Q: The target is a bacterial acyl-CoA thioesterase: MKDLKQFPVIFTIPVQWGEMDSFGHVNNVAYFRWCETARVEYLERIGLSASNGPKGLGPIVARIECNYRKPITYPDTVHVGAKVTRIGNSSFEMEHAIYTDALGLVADASSTLVVVDYGAGRSMPVPEAVRSAIRDLEKRDL

The starting nanobody is: DVQLQESGGGLVQAGGSLRLSCAASGSISGFSAVGWWRQAPGKEREFVARILGLISIRLADSVKGRFTISIDSAENTLALQMNRLKPEDTAVYYCFATELGGYWGQGTQVTVSS

The two are predicted to dock like this:
């Protein structure tokens, strides 16, 4: 089981009845939304989210992998961790773990995010301010 | 493509109230974060409030206790209830929504007279 303490960002939300599908389990789309929400919180803390204000640059998800380990049912409480594991030239790698109070680890995921200049339509180097914010948040040499 | 449209701005006397709304062409509750920024004349845009994951609310210190942010799922709108307005709250207010990228409205003017 992944230790939630390894994640500098943890988003916690109760499962909603409306997230249940007709087969009696939380629809897999909800898992993606939870990961995206935790990722947005992470991006806010490093100054790279739309919620940090209007700007001409931001991330694009280039790759997502997700391993679904256990189905979830209402009621339950979800905890989603987000962290950065590596910073490249114009990209960084993220990991997520989805944990519930009832079931423990129910899914894990990884993704590659690329920094893009939206006006030029091209990737760009990860800004130094963003690199520094990631290192500070992770408390690691990245 | 997602479009956001603000409404509810106007002229109000200090101490008064206004309610701003933001309508979205897609489901407002489907975005990871939705919220409000504002820009006063001659100043940089500043954060006002946002809801993350439908439950986590953050408000700027300058508006805490006076402003309330909420989502009306039935009407598919994001709302900002602004009470005890001050002249310092005079600004263009912008709605935003985010997933991977960001979407912004065109803004609605709020003017608070003394």
């Amino acid at each position: 089981m992944k230790d939630l303490k390894q994640f500098p960002v943890i988003f916690t939300i109760p499962v909603q009845w409306g997230e249940m599908d007709s087969f009696g389990h939380v629809n897999n789309v909800a898992y993606f939304r939870w990961c995206e929400t935790a990722r947005v919180e992470y991006l806010e803390r490093i100054g790279l989210s739309a919620s940090n204000g209007p700007k001409g640059l931001g991330p694009i998800v280039a790759r997502i992998e997700c391993n679904y380990r256990k189905p979830i049912t209402y009621p339950d409480t979800v905890h989603v961790g987000a962290k950065v594991t590596r910073i490249g030239n114009s990209s960084f790698e993220m990991e997520h773990a989805i944990y519930t109070d009832a079931l423990g680890l129910v899914a894990d995921a990884s993704s590659t995010l690329v920094v893009v200049d939206y006006g030029a339509g091209r990737s760009m180097p990860v800004p130094e301010a963003v690199r520094s914010a990631i290192r500070d948040l992770e408390k690691r040499d990245l | 493509d997602v479009q956001l449209q603000e409404s509810g701005g106007g002229l109000v006397q200090a101490g008064g109230s206004l309610r701003l709304s933001c309508a979205a062409s897609g489901s407002i509750s489907g975005f990871s974060a939705v919220g409000w920024w504002r820009q006063a004349p001659g100043k940089e845009r500043e954060f006002v409030a946002r809801i993350l994951g439908l439950i986590s609310i953050r408000l700027a210190d300058s508006v805490k206790g006076r402003f309330t942010i909420s989502i009306d799922s039935a009407e598919n709108t994001l709302a900002l209830q602004m009470n005890r307005l001050k002249p310092e709250d005079t600004a263009v207010y912008y709605c935003f929504a985010t997933e991977l990228g960001g979407y912004w409205g065109q803004g609605t003017q709020v003017t608070v007279s003394s």

Where do they meet?

A: At the target's helical stretch from Val29 to Glu44, flanked by strand residues Phe11 to Ile13 and a loop around Ala50. Numbering runs sequentially along each chain, and residues are the binder's unless called the target's. All structures, and all gains or losses in binding, are computed rather than measured.

Q: Ser32 hydrogen-bonds to target Glu36 and touches target Val40; Gly101 grazes target Ala50 and Tyr118. What's the verdict on Ser32→Phe/Gly101→Ser?

A: Unfavourable, with far weaker predicted binding. No reliable pose emerges; a ring may crowd the helix.

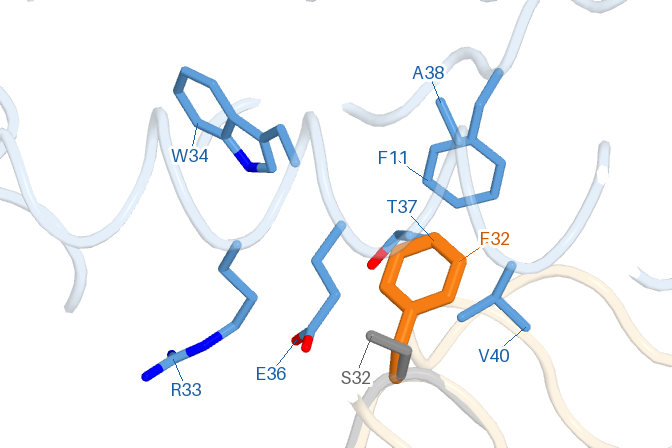
Ser32→Phe overlaid on the earlier pose near target Glu36 and Val40, with the old side chain gray, the new orange and target residues blue. Here and below, any dashes link polar atoms that lie close in one sampled model; the description keeps to bonds found in a majority of the models.

Q: Arg50 forms a salt bridge with target Glu44; Gly102 brushes target Ala50. Is Arg50→His/Gly102→Trp predicted to bind more strongly?

A: No, far more weakly, with no dependable placement. Lost charge pairing or added bulk could be responsible.

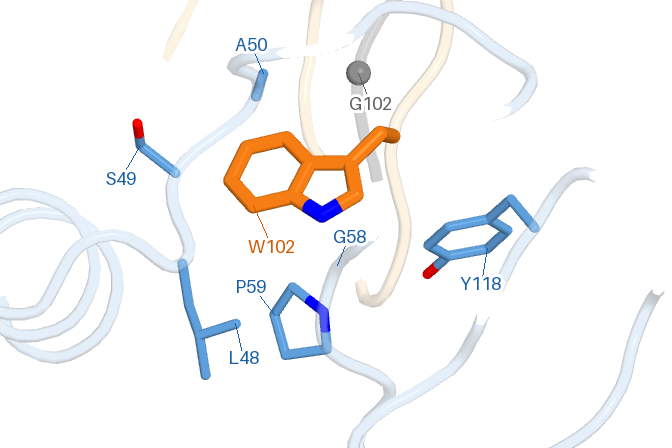
Gly102→Trp near target Ala50 and Tyr118.

Q: Ser32 bonds to target Glu36, and Gly53 skims target Phe11, Ile13 and Thr37. Would you expect Ser32→Phe/Gly53→Asp to loosen the hold?

A: Yes, the predicted hold loosens greatly, and the pose is uncertain. Besides possible crowding at 32, aspartate may bring charge into greasy surroundings.

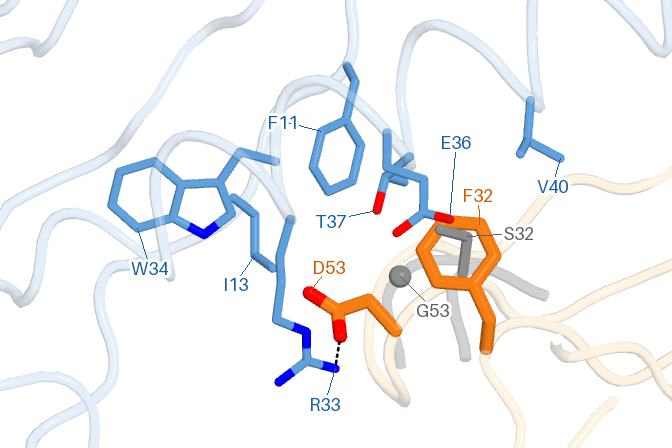
Ser32→Phe/Gly53→Asp near target Phe11, Ile13 and Glu36.

Q: Phe96 rests on target Ser51; Thr98 grazes target Val40, Ser49 and Ala50. Up, down or flat for Phe96→Leu/Thr98→Val?

A: Predicted binding goes down. Leu96 meets target Ala50, Val98 makes only glancing contacts, and Trp37 trades target Asn52 and Gly53 for closer packing on target Ser51. The loop may fit less well.

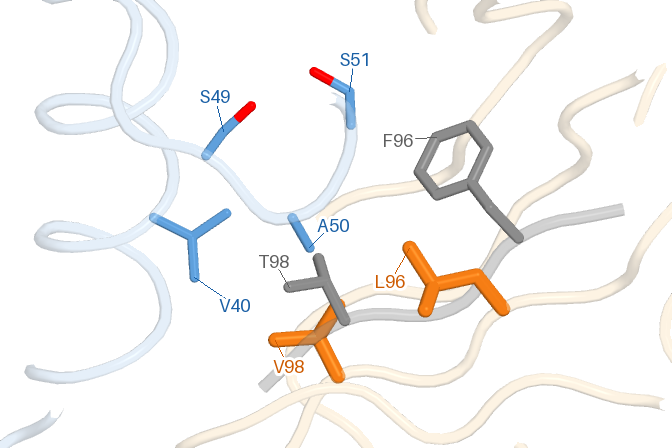
Phe96→Leu/Thr98→Val near target Val40, Ala50 and Ser51.

Q: Leu52 nestles among target Phe11, Thr37, Val40 and Glu41; Arg58 just reaches target Glu44. Does Leu52→Met/Arg58→Val strengthen binding?

A: No, modelled binding gets much weaker, without a settled pose. Leucine's shape or arginine's charge may matter.

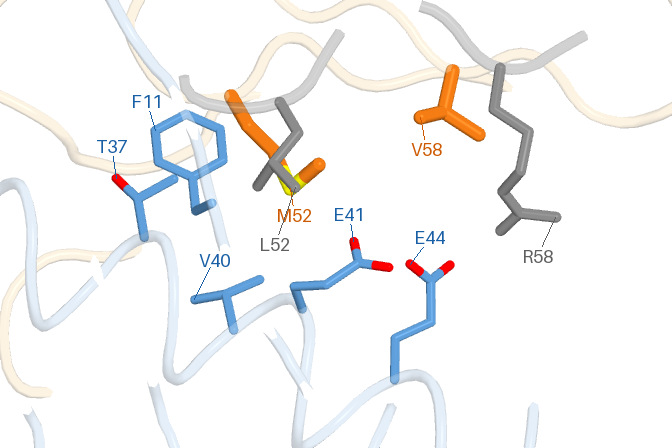
Leu52→Met/Arg58→Val near target Phe11, Val40 and Glu44.

Q: Ser32 sits against target Glu36 and Val40, Gly101 lightly against target Ala50. What's the verdict on Ser32→Tyr/Gly101→Val?

A: Very unfavourable for predicted binding, and the placement is unclear. Aromatics at 32 again look too large, though none is tested alone.

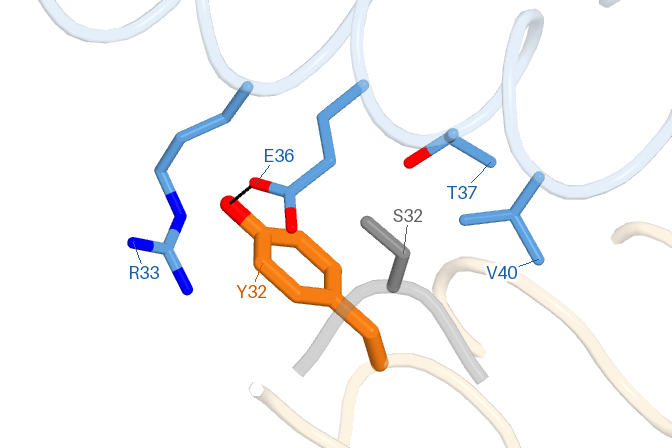
Ser32→Tyr near target Glu36, Thr37 and Val40.

Q: Leu52 spans the target's strand and helix, which Gly53 only skims. Is Leu52→Val/Gly53→Asn predicted to bind more strongly?

A: No, far more weakly, with no trustworthy pose. Valine may underfill the space, or asparagine may crowd it.

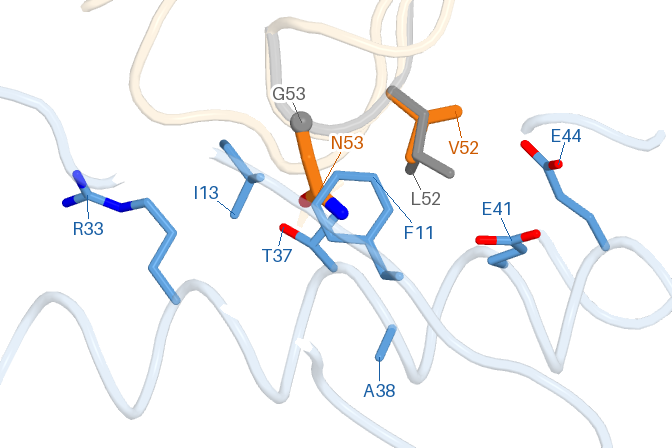
Leu52→Val/Gly53→Asn overlaid on the earlier pose near target Phe11, Ile13 and Thr37.

Q: Ser32 bonds to target Glu36, and Leu100 touches target Val61. Would you expect Ser32→Thr/Leu100→Phe to loosen the hold?

A: No, the predicted hold tightens, and this replaces the start as the working design. Thr32 keeps the hydrogen bond and adds target Thr37, while Ser56 gains target Phe11. Phe100 has no consistent partner. Threonine's extra methyl may fill a small gap, though the substitutions aren't tested separately.

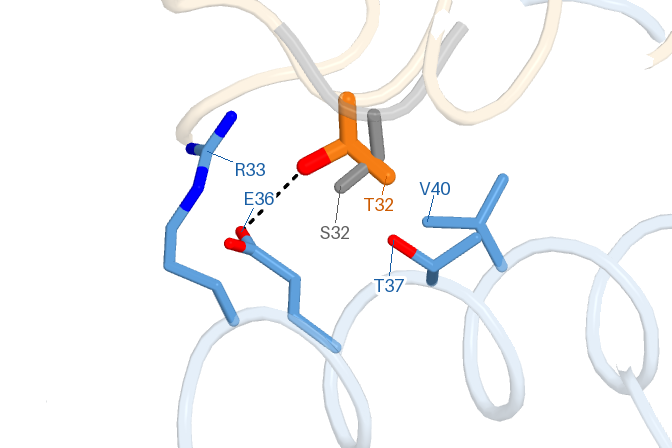
Ser32→Thr near target Glu36, Thr37 and Val40.

Q: Phe31 makes no lasting contact, and Thr98 now leans on target Ala50. Up, down or flat for Phe31→Leu/Thr98→Ile?

A: Up, by prediction, and both carry forward. Leu31 stays unengaged, while Ile98 meets target Glu36 and Val40, plausibly adding nonpolar cover to the helix. Arg50 gains a salt bridge to target Glu41 and Phe100 reaches target Val29 and Phe32, although Thr32 loses target Val40.

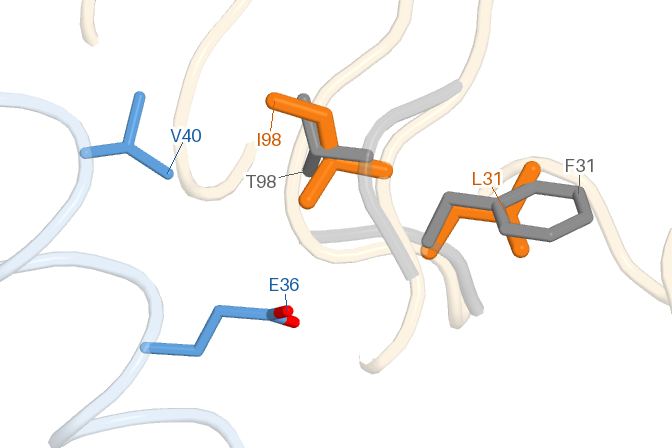
Phe31→Leu/Thr98→Ile near target Glu36 and Val40, with the old binder overlaid on the new pose.

Q: Glu99 brushes target Arg33 and Glu36. Phe100 covers target Val29, Phe32 and Arg33, its backbone bonding to target Glu36. Does Glu99→Leu/Phe100→Gly strengthen binding?

A: No, computed binding stays about the same, so neither is kept. Gly100 retains the backbone bond, and Leu99 hardly reaches target Glu36. The ring may be dispensable, or removing a negative charge may offset its loss.

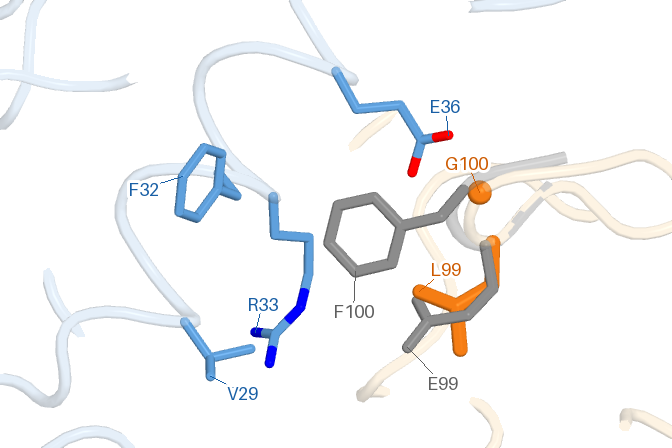
Glu99→Leu/Phe100→Gly near target Val29, Phe32, Arg33 and Glu36.

Q: Ser56 touches target Phe11, and Ile98 target Glu36 and Val40. What's the verdict on Ser56→Tyr/Ile98→Thr?

A: Unfavourable: predicted binding falls sharply, leaving no credible pose. Tyrosine may crowd the strand while threonine gives up helix packing.

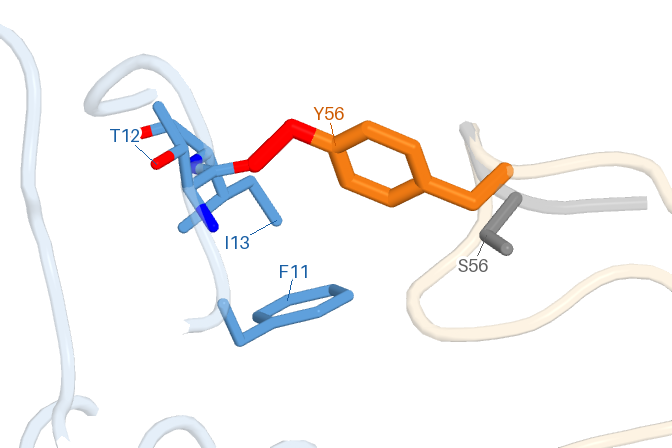
Ser56→Tyr near target Phe11, Thr12 and Ile13.

Q: Arg50 pairs with target Glu41 and Glu44; Phe100 lies over target Val29, Phe32 and Arg33. Is Arg50→Lys/Phe100→Ile predicted to bind more strongly?

A: No, much more weakly, and its position is unresolved. Lysine may not span both acids as arginine's broad tip does, or branched isoleucine may disturb the backbone bond.

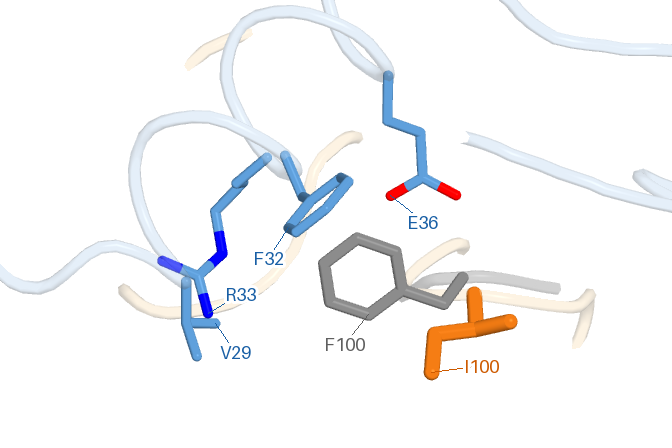
Phe100→Ile overlaid on the earlier pose near target Phe32, Arg33 and Glu36.

Q: Leu52 sits against target Phe11 and Val40, and Arg58 now forms a salt bridge with target Glu44. Would you expect Leu52→Arg/Arg58→Lys to loosen the hold?

A: Yes, severely in the prediction, with no clear pose. Burying a charge at 52 is probably costly, and lysine may bridge less well.

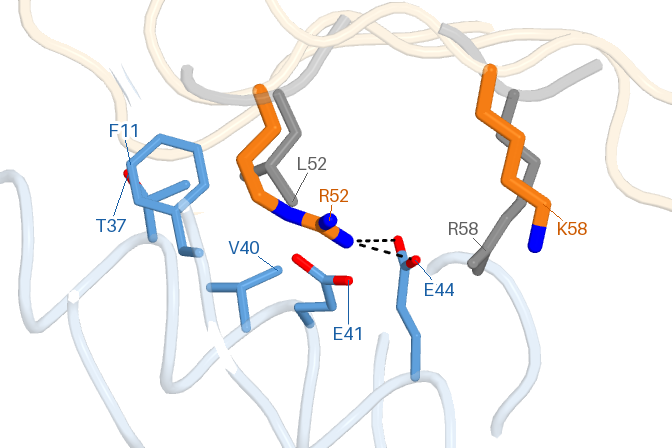
Leu52→Arg/Arg58→Lys near target Phe11, Val40 and Glu44.

Q: Ala33 has no regular partner; Glu99 grazes target Arg33 and Glu36. Up, down or flat for Ala33→Leu/Glu99→Asp?

A: Predicted binding goes up, and both join the working design. Asp99 forms a salt bridge with target Arg33, despite lying near target Glu36, and Leu33 brushes target Val40 and Glu44. Arg50 loses its bridge to target Glu41. The shorter acid may place its charge better, though either substitution could contribute.

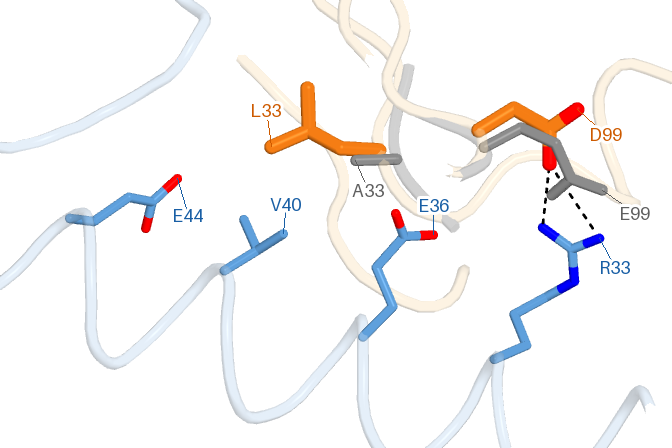
Ala33→Leu/Glu99→Asp near target Arg33, Glu36, Val40 and Glu44.

Q: Ile55 contacts target Phe11, and Phe96 target Ala50 and Ser51. Does Ile55→Val/Phe96→Tyr strengthen binding?

A: No, modelled binding is comparable, and this step isn't kept. Val55 still meets target Phe11 and Tyr96 target Ala50, so these similar side chains probably do similar jobs.

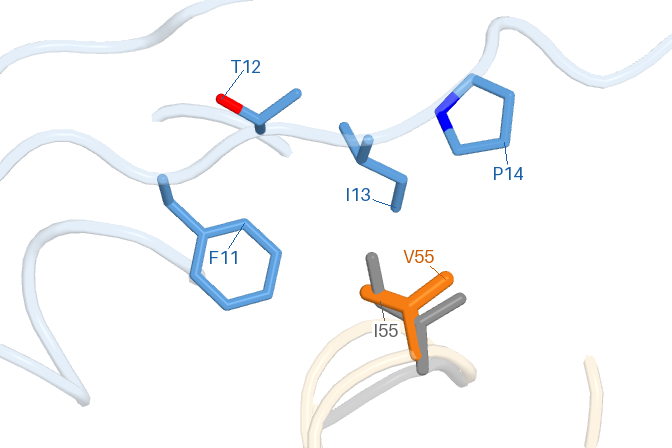
Ile55→Val near target Phe11 and Ile13.

Q: Leu52 lies between the target's Phe11 and helix; Phe100 now covers target Phe32, Arg33 and Glu36. What's the verdict on Leu52→Tyr/Phe100→Val?

A: Unfavourable, with far weaker expected binding and no reliable placement. Tyrosine may overfill leucine's space, and valine may offer less packing.

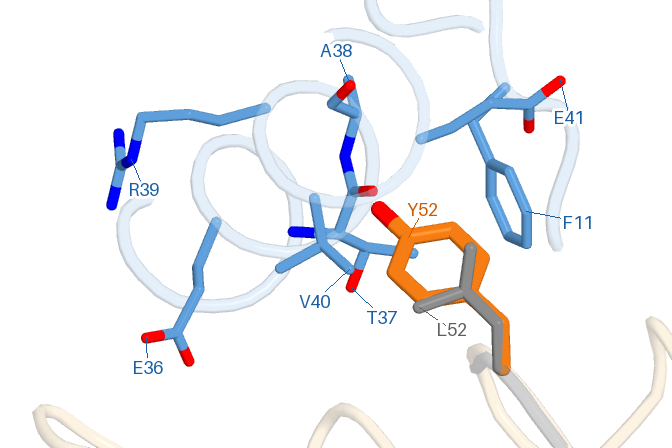
Leu52→Tyr overlaid on the earlier pose near target Phe11, Thr37 and Val40.

Q: Neither Leu54 nor Gly102 consistently touches the target. Is Leu54→Gly/Gly102→Asn predicted to bind more strongly?

A: Yes, it appears to, and both are kept. Neither new residue makes steady contact, but framework Trp37, Glu44 and Phe47 gain packing on target Ala50, Lys55 and Ser51, respectively. Direct contacts don't explain this step; the binder may settle differently.

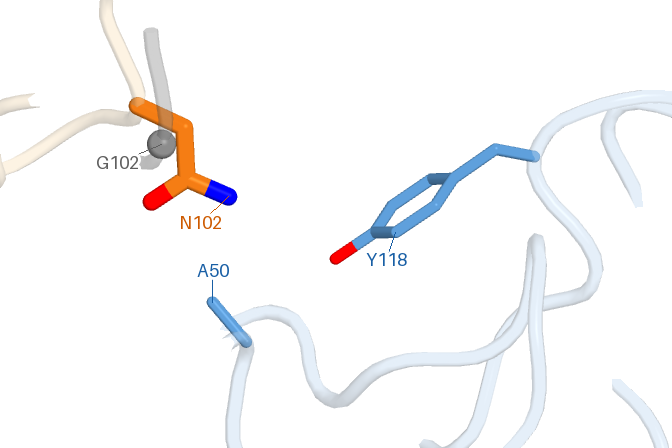
Gly102→Asn near target Ala50 and Tyr118.

Q: Gly53 skims target Phe11, Ile13 and Thr37, and Ser56 rests on target Phe11. Would you expect Gly53→Ser/Ser56→Asn to loosen the hold?

A: Yes, the predicted hold loosens greatly. Both new residues touch target Phe11, but Ile55 loses it and Leu52 loses target Glu41. Added bulk may displace these hydrophobic neighbours.

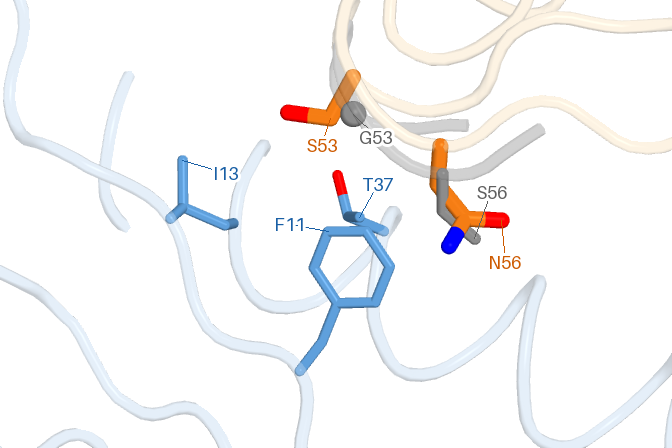
Gly53→Ser/Ser56→Asn near target Phe11, Ile13 and Thr37.

Q: Which design comes out best?

A: The working design, predicted to bind far better than the start: DVQLQESGGGLVQAGGSLRLSCAASGSISGLTLVGWWRQAPGKEREFVARILGGISIRLADSVKGRFTISIDSAENTLALQMNRLKPEDTAVYYCFAIDFGNYWGQGTQVTVSS

It carries Phe31→Leu/Ser32→Thr/Ala33→Leu/Leu54→Gly/Thr98→Ile/Glu99→Asp/Leu100→Phe/Gly102→Asn.

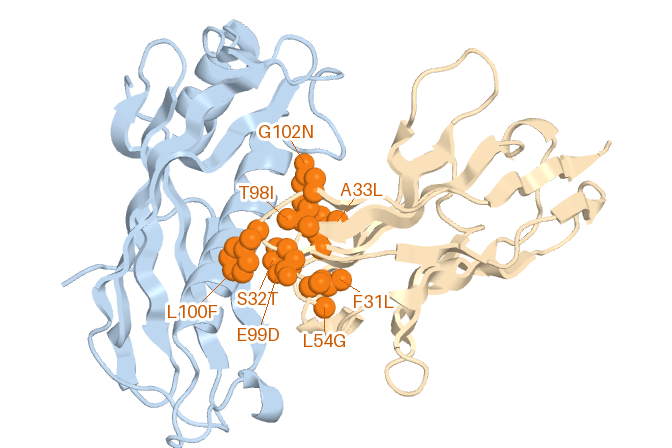
The final complex, with the target pale blue, the binder pale orange and side chains that differ from the start as orange spheres.

Q: What does this target want from a binder?

A: Along the target's helix, the predictions favour a small hydrogen-bonding Thr32, nonpolar Ile98 and a backbone bond from position 100, all meeting target Glu36. They also favour matched charges: Arg50 with target Glu44, and Asp99 with target Arg33. Leu52, Ile55 and Ser56 gather around target Phe11, while aromatic Trp37, Phe47 and Phe96 cover target Ala50 and Ser51.

Because substitutions come in pairs, individual lessons are inferences. Still, the predictions favour keeping Leu52 and Arg50, and avoiding aromatics at 32 or extra bulk at 53 and 56.